The target is an SCP2 sterol-binding domain-containing protein from the Haloarculaceae, a family of salt-loving archaea. Its site spans a helix, neighboring strands and loops, where many acidic side chains lie among polar and a few nonpolar ones.

Target sequence: MAIDIVNEREAWINEWMNKVNTESDYHETGQGWGEGFNGDFVFEVEVDDEYQEAKQYTDDDIENGIAFFAEVSDGEVHDATPIDVDDIAEYDYGFNYHGTYSNWKELIKQNIGPIDGLMSGQFEIEGDMQKILQWSDGASSLANASGMVETSFPEEEA

Starting nanobody: QVQLQESGGGLVQSGGSLRLSCAASRNILILRRMGWYRQAPGNQRELVASIFSDGVTIYVDSVKGRFTISRDIAENTVYLQMNSLNPEDTAVYYCKGVERIGGLHEAYWGKGTQVTVSS

Backbone model:
């Protein structure tokens, strides 16, 4: 059964975490991530026209976008939860990977990779880019896991 | 620092059951996740199951429906109930806990307990 990434955010990020930990190759490609530095991520979904359409199907107060906080180290995800975009600064993350809702849909559908997304400007990263490039296979594994989640997008199902 | 000690391994015939225990030296609520891993001879150590701080559990496909991870917070212990065992489950089973300290994650491992499933 597909998970609505806008309305079922907790279920979505938990399934992503499950895919990373049990089905992805992140146990190999993520080895050493977060050793000696904060490897935790915020994933921030920014508002665009498609987002405005998508949020019409929720009662939640998500006017400014949606976000997730994930604790990631050494080939595993240890915790993942939706957070309010207005509270991002309160989380102790090492990296904030952010882009518009439309670009996130393309990443989840596997039409763009996470490194290609940074090089094209479709995504931006707050944090040490050198670490992202050193673990580029790990970044790809985390993004590929999002493609393993059966995802529905509410504006496409209406 | 958290010390982890596994117990409950042994020899069991195919189709049988075992329950593993992992006793922690400190309150397990400080750990983001605890999990069971196994290593058969000649293989890499692999995840079997995890339980996260909020109680959510995950399992690899090979054990779904047969194994159940659980915890007793008052006893600082995590369990792995293993049912319908088969020879492919033969391995040393390890307990792991992960704590978040200052933006870093610390992993704690037990010494392992042998599980042998005879055909």
């Amino acid at each position: 059964m597909a998970i609505d990434i806008v309305n079922e955010r907790e279920a979505w990020i938990n399934e992503w975490m499950n895919k990373v930990n049990t089905e992805s190759d992140y146990h190999e490609t993520g080895q050493g991530w977060g050793e000696g530095f904060n490897g935790d991520f915020v994933f921030e979904v920014e508002v665009d026209d498609e987002y405005q359409e998508a949020k019409q199907y929720t009662d939640d107060d998500i006017e400014n976008g949606i976000a997730f906080f994930a604790e990631v180290s050494d080939g595993e995800v240890h915790d993942a939860t939706p957070i309010d975009v207005d509270d991002i600064a309160e989380y102790d993350y090492g990296f904030n990977y952010h882009g518009t809702y439309s670009n996130w849909k393309e990443l989840i559908k596997q039409n763009i990779g996470p490194i290609d997304g940074l090089m094209s400007g479709q995504f931006e990263i707050e944090g040490d880019m050198q670490k992202i490039l050193q673990w580029s296979d790990g970044a790809s594994s985390l993004a590929n896991a999002s493609g393993m989640v059966e995802t529905s997008f509410p504006e496409e199902e209406a | 620092q958290v010390q982890l000690q596994e117990s409950g391994g042994g020899l069991v015939q195919s189709g049988g059951s075992l329950r593993l225990s992992c006793a922690a030296s400190r309150n397990i609520l400080i750990l983001r996740r605890m999990g069971w891993y196994r290593q058969a001879p000649g293989n890499q150590r692999e995840l079997v199951a995890s339980i996260f701080s909020d109680g959510v559990t995950i399992y690899v496909d090979s054990v779904k429906g047969r194994f159940t991870i659980s915890r007793d917070i008052a006893e600082n212990t995590v369990y792995l109930q293993m049912n319908s065992l088969n020879p492919e489950d033969t391995a040393v089973y390890y307990c792991k806990g992960v704590e978040r300290i200052g933006g870093l994650h610390e992993a704690y491992w037990g010494k392992g307990t042998q599980v042998t499933v005879s055909s």

Residues are numbered sequentially along each chain, not by an antibody scheme. All structures and binding effects here are computed rather than measured, and may be mistaken. Each design is made from the current lead, initially the starting nanobody, and compared with it.

R33T+F52V+I58Q is favored by the calculation and becomes the current lead. In CDR1, Thr33 gives up arginine's bonds to target Asn21, Glu76 and Val77 but still rests against His78. In CDR2, Val52 keeps phenylalanine's contact with target Met17 and leaves His78, while Gln58 hydrogen-bonds to Asn21, against which isoleucine only packed. An amide plausibly suits this polar helix face, but no single change can be credited.

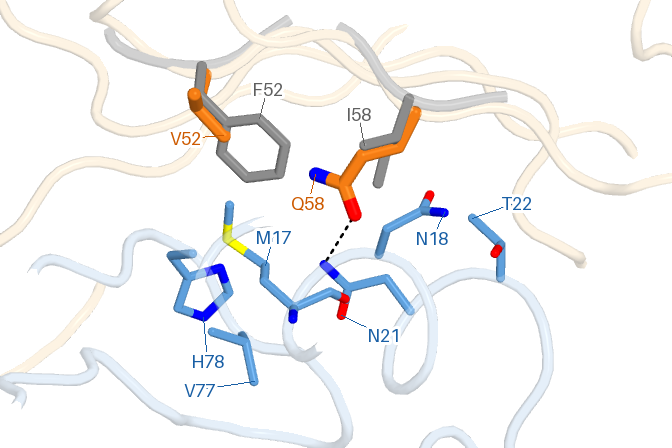
I58Q and F52V near target Met17, Asn21 and His78, with old side chains gray, new ones orange and target residues blue. In every panel, a dashed line is a polar contact in that particular model; the text goes by what most predictions agree on, which may be fewer bonds.

R32H+Y59M+R100Y ranks far worse, and the nanobody can no longer be placed reliably. In the lead, CDR1 Arg32 pairs with target Glu71, and CDR3 Arg100 with Asp40, Glu71 and Asp92, whereas CDR2 Tyr59 is peripheral. Removing positive charge from this acidic patch is a likely cause.

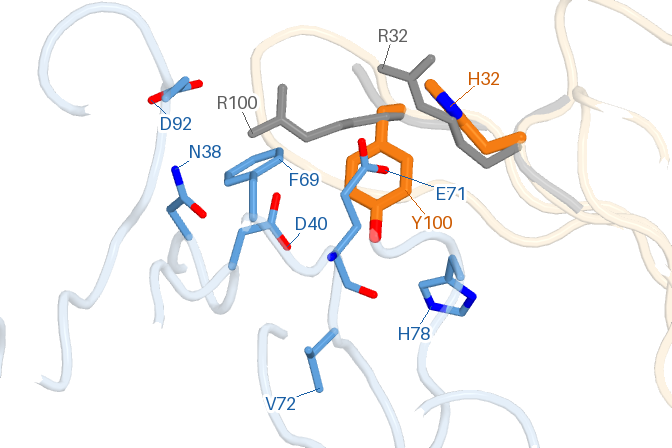
R100Y and R32H, overlaid on the lead's pose, with target Asp40, Glu71 and Asp92.

Predicted affinity is much lower for R32L+G103S+L104F, again without a dependable binding mode. Leucine cannot replace Arg32's salt bridge to target Glu71. The CDR3 changes add bulk where Gly103 skims a target loop and Leu104 lies against its Gly36 and Phe37, so crowding may contribute.

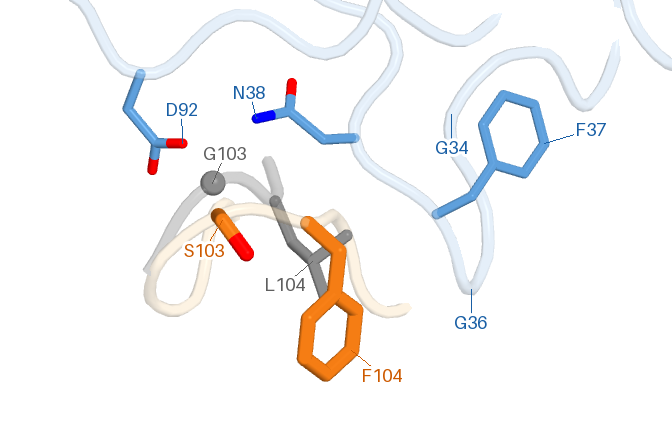
L104F and G103S beside target Gly36, Phe37 and Asn38.

V56L leaves the ranking essentially unchanged, and the lead stands. Either side chain at this CDR2 position leans on target Asn14, so the extra carbon appears to be tolerated without finding a new partner.

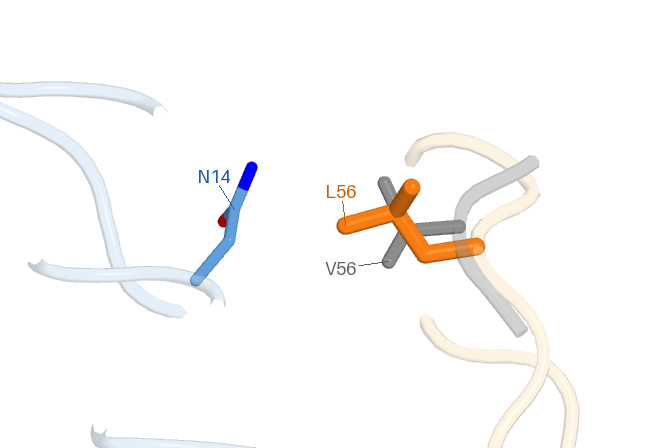
V56L next to target Asn14.

V56Q is disfavored by the calculation. Glutamine keeps the packing on target Asn14 and adds a hydrogen bond to it, and binder Asp54 no longer lies close to the like charge of target Asp79. These contacts do not explain the loss; perhaps the bond fails to repay the cost of taking an amide out of water.

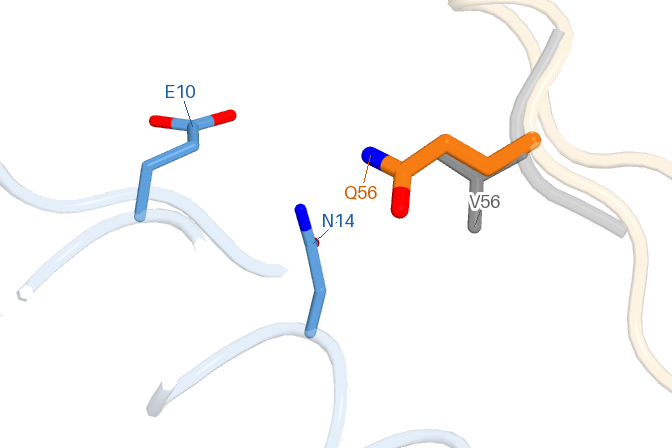
V56Q with target Glu10 and Asn14.

R32H on its own ranks far worse. Histidine packs against target Glu71 and His78 and hydrogen-bonds to Glu71, but the salt bridge is gone, as is binder His105's hydrogen bond to that glutamate. A short, mostly neutral ring seems a poor substitute for a long cation here.

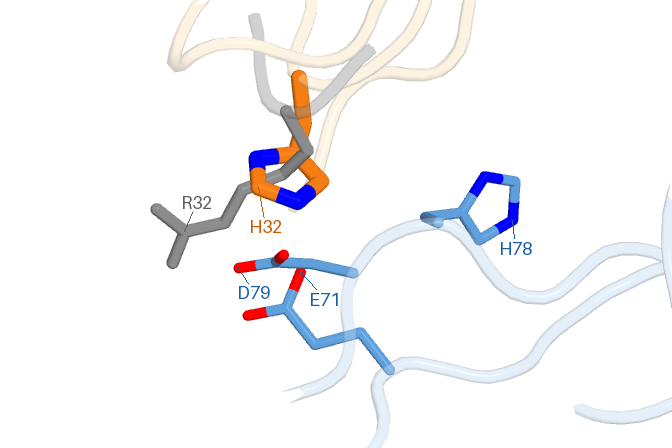
R32H among target Glu71, His78 and Asp79.

The calculation strongly disfavors R32F+Y59F+G103S and finds no trustworthy arrangement for the complex. Phenylalanine at position 32 offers target Glu71 no charge, which fits the histidine result. Removing Tyr59's hydroxyl and enlarging Gly103, both at the margin of the interface, have effects that cannot be separated out.

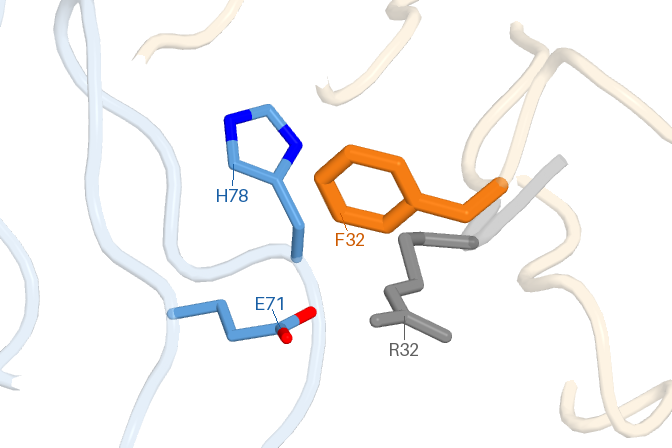
R32F near target Glu71 and His78.

With D54R, predicted affinity is higher, and this design becomes the current lead. CDR2 Asp54 sat close to target Glu10 and Asp79, negative against negative. Arginine forms salt bridges with both, hydrogen-bonds to Asn14 and the Ala80 backbone, and packs along Asp79 and Thr81. Elsewhere, binder Gln58 gains contact with target Met17, while Arg100 loses its salt bridge to Glu71. Turning repulsion into attraction, with a side chain long enough to link helix and strand, probably accounts for the gain.

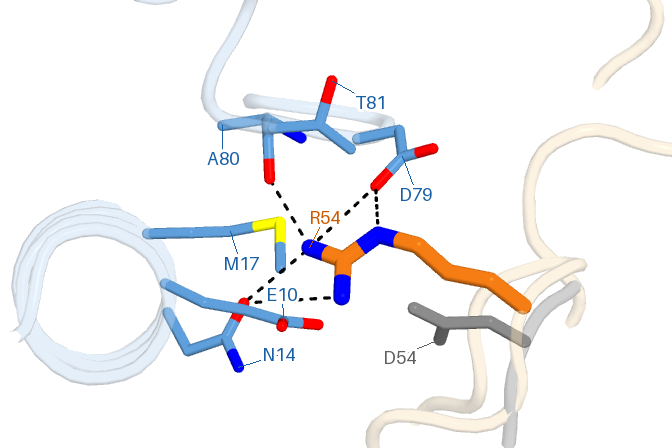
D54R with target Glu10, Asn14, Asp79, Ala80 and Thr81.

T33S+R54N+G102R ranks worse. Asn54 only brushes the target acids that arginine engaged, Ser33 largely loses threonine's packing on His78, and CDR3 Arg102 remains as marginal to Asp92 as glycine was. Binder Arg100 regains its salt bridge to target Glu71, but Arg32 loses one it makes to Asp79 in the lead. The total charge is unchanged, suggesting that placement matters.

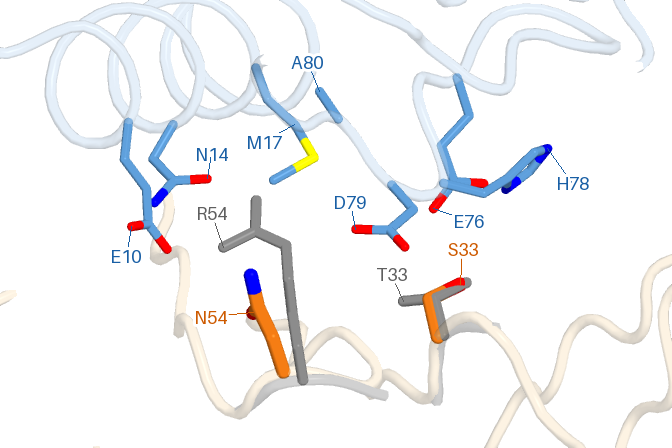
R54N and T33S near target Glu10, Asn14, His78 and Asp79.

R54V lowers predicted affinity sharply. Short, uncharged valine makes no lasting contact with the target. Binder Arg32 and Val52 also let go of target Asp79, and Gln58 of Met17, so Arg54 appears to steady its neighbors as well as making its own bonds.

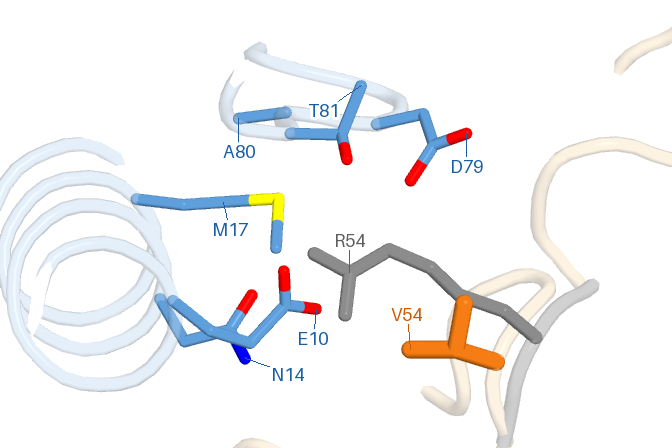
R54V with target Glu10, Asn14 and Asp79.

The calculation is indifferent to G102A, and Gly102 stays. Both residues merely graze target Asp92, so a methyl group at this point in CDR3 seems to have little to gain or disturb.

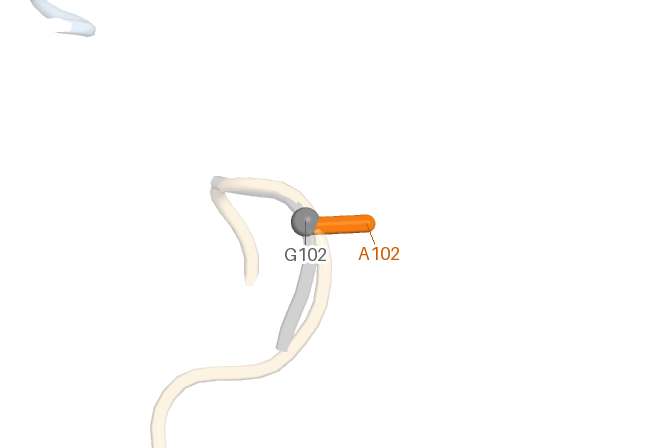
G102A, with no target residue near enough to be drawn.

R100L is heavily disfavored. The lead's Arg100 forms salt bridges with target Asp40 and Asp92, hydrogen-bonds to the Asp92 backbone and packs on Glu71. Leucine sustains none of this, as might be expected of a hydrocarbon facing carboxylates.

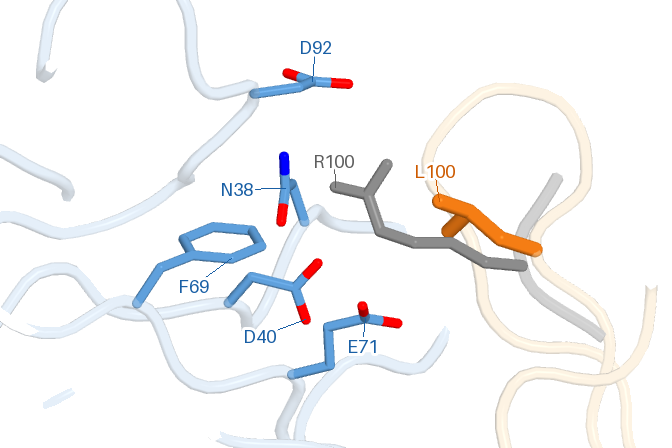
R100L with target Asp40, Glu71 and Asp92.

For V98Q, predicted affinity is much lower. Glutamine packs on target His78 as this CDR3 valine did, but binder His105 switches its hydrogen bond from target Glu71 to Asp40, and Arg32 loses its salt bridge to Asp79. A longer, polar side chain may unsettle the surrounding network.

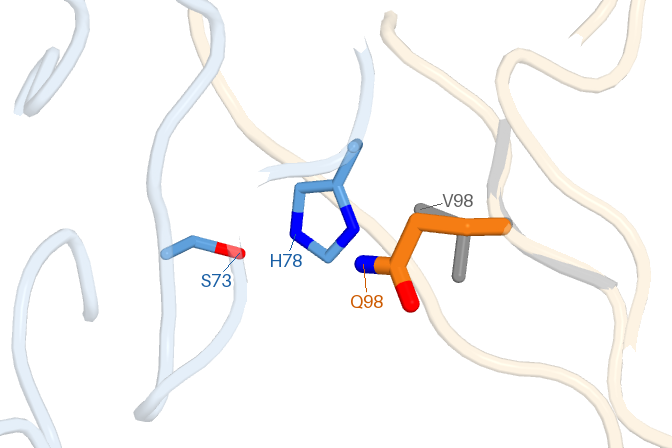
V98Q beside target Ser73 and His78.

V98T also ranks far worse. Threonine has nearly valine's shape and still touches target His78, so the contacts give no explanation. Taken with the glutamine result, this suggests a cost for putting a polar group at a spot better suited to hydrocarbon.

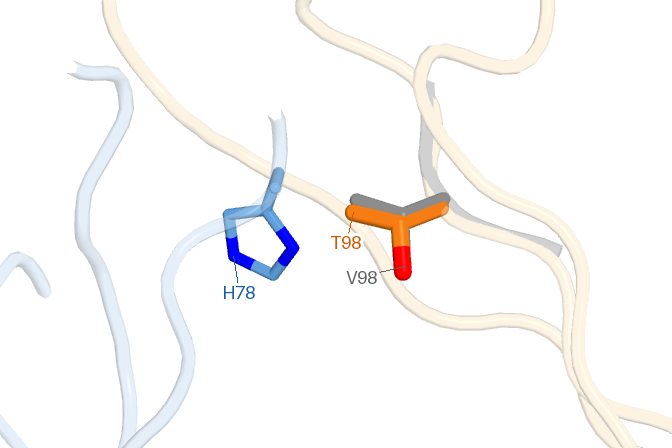
V98T against target His78.

Y59R is disfavored by the calculation. Like tyrosine, arginine scarcely reaches target Asn18 and Thr22, and it finds no acidic partner. Neighboring binder Gln58 loses its packing on target Met17, so the harm may be indirect.

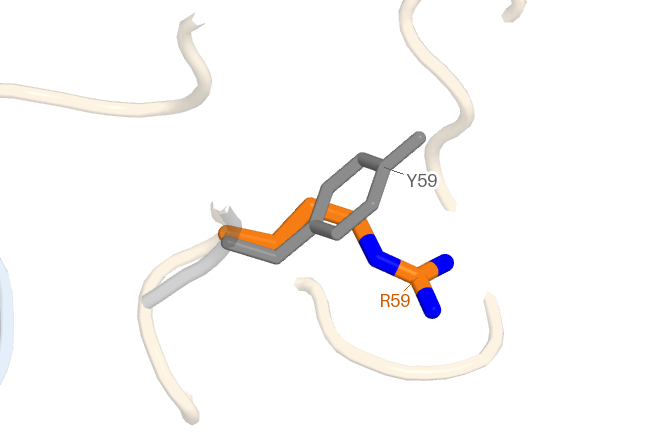
Y59R, with no target residue within drawing range.

R32K+R54L+R100K gives a large drop in predicted affinity. Lys32 preserves the salt bridges to target Glu71 and Asp79, but Leu54 hardly reaches Glu10, and Lys100 holds only Asp40, abandoning Asp92. Binder Val52 and Val56 also lose packing, which new hydrogen bonds from Thr33 and Ser53 do not appear to offset. The contacts point toward positions 54 and 100, though lysine at 32 is never tested alone.

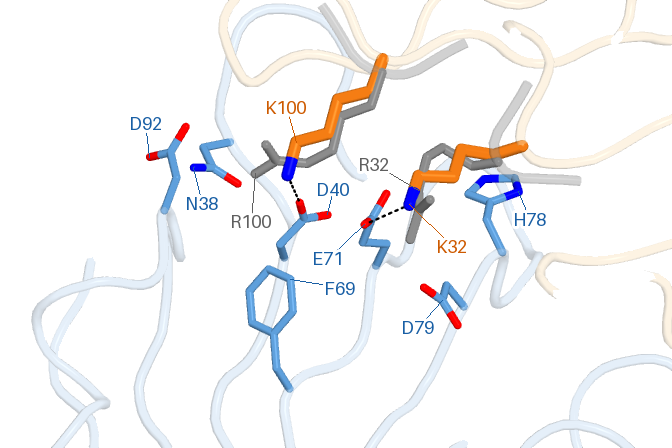
R100K and R32K with target Asp40, Glu71, Asp79 and Asp92.

T33S+R100L+G102D ranks far worse. Ser33 makes only glancing contact with target Glu76 and His78, and neither Leu100 nor Asp102 stays in touch with the target. Asp102 puts negative charge on a loop facing acids, but R100L by itself already causes a large loss.

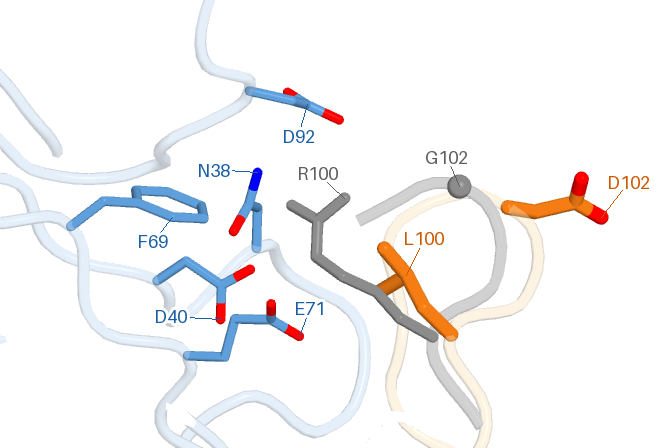
R100L and G102D near target Asp40, Glu71 and Asp92.

R100H is strongly disfavored as well. Histidine hydrogen-bonds to target Asp40 and packs on Glu71, yet forms no salt bridge and loses Asp92. As at position 32, it apparently lacks the necessary charge and reach.

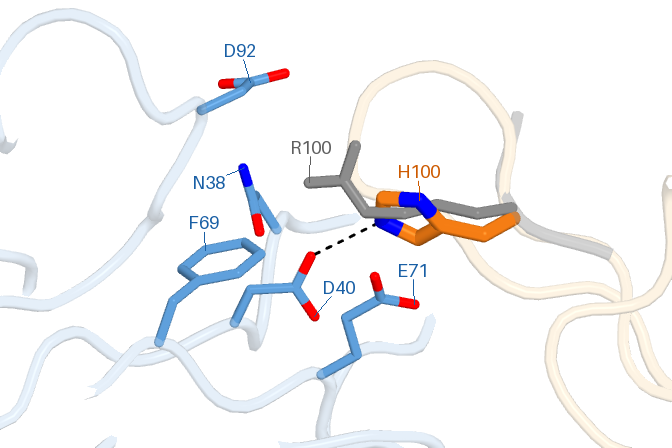
R100H with target Asp40, Glu71 and Asp92.

The best design overall is R33T+F52V+D54R+I58Q. Its predicted affinity is much higher than that of the starting nanobody, and its interface is modelled with confidence.

Final nanobody: QVQLQESGGGLVQSGGSLRLSCAASRNILILRTMGWYRQAPGNQRELVASIVSRGVTQYVDSVKGRFTISRDIAENTVYLQMNSLNPEDTAVYYCKGVERIGGLHEAYWGKGTQVTVSS

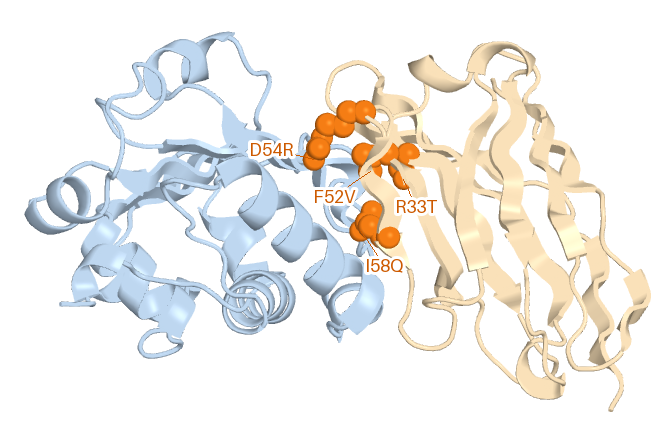
The final complex, with the target pale blue, the nanobody pale orange and side chains that differ from the start as orange spheres.

For this target, the predictions favor long, positive side chains placed where they can span neighboring acids. Binder Arg32 serves target Glu71 and Asp79, Arg54 serves Glu10 and Asp79, and Arg100 serves Asp40 and Asp92. Between them, small, nonpolar Val98 is preferred against target His78. Binder Thr33, Val52 and Gln58 are favored as a set, meeting target His78, Met17 and Asn21, and position 56 accepts valine or leucine against Asn14. Binder Tyr37 and Lys96 bond to target Glu76, His105 bonds to Glu71, and Leu104 packs on Phe37, although their individual worth is untested.

The predictions argue against shorter, neutral replacements for those arginines, an acid at binder position 54, polar side chains at 98 and glutamine at 56. Extra positive charge at the rim, as at 59, brings no predicted benefit: a cation appears useful only where it reaches the target's carboxylates.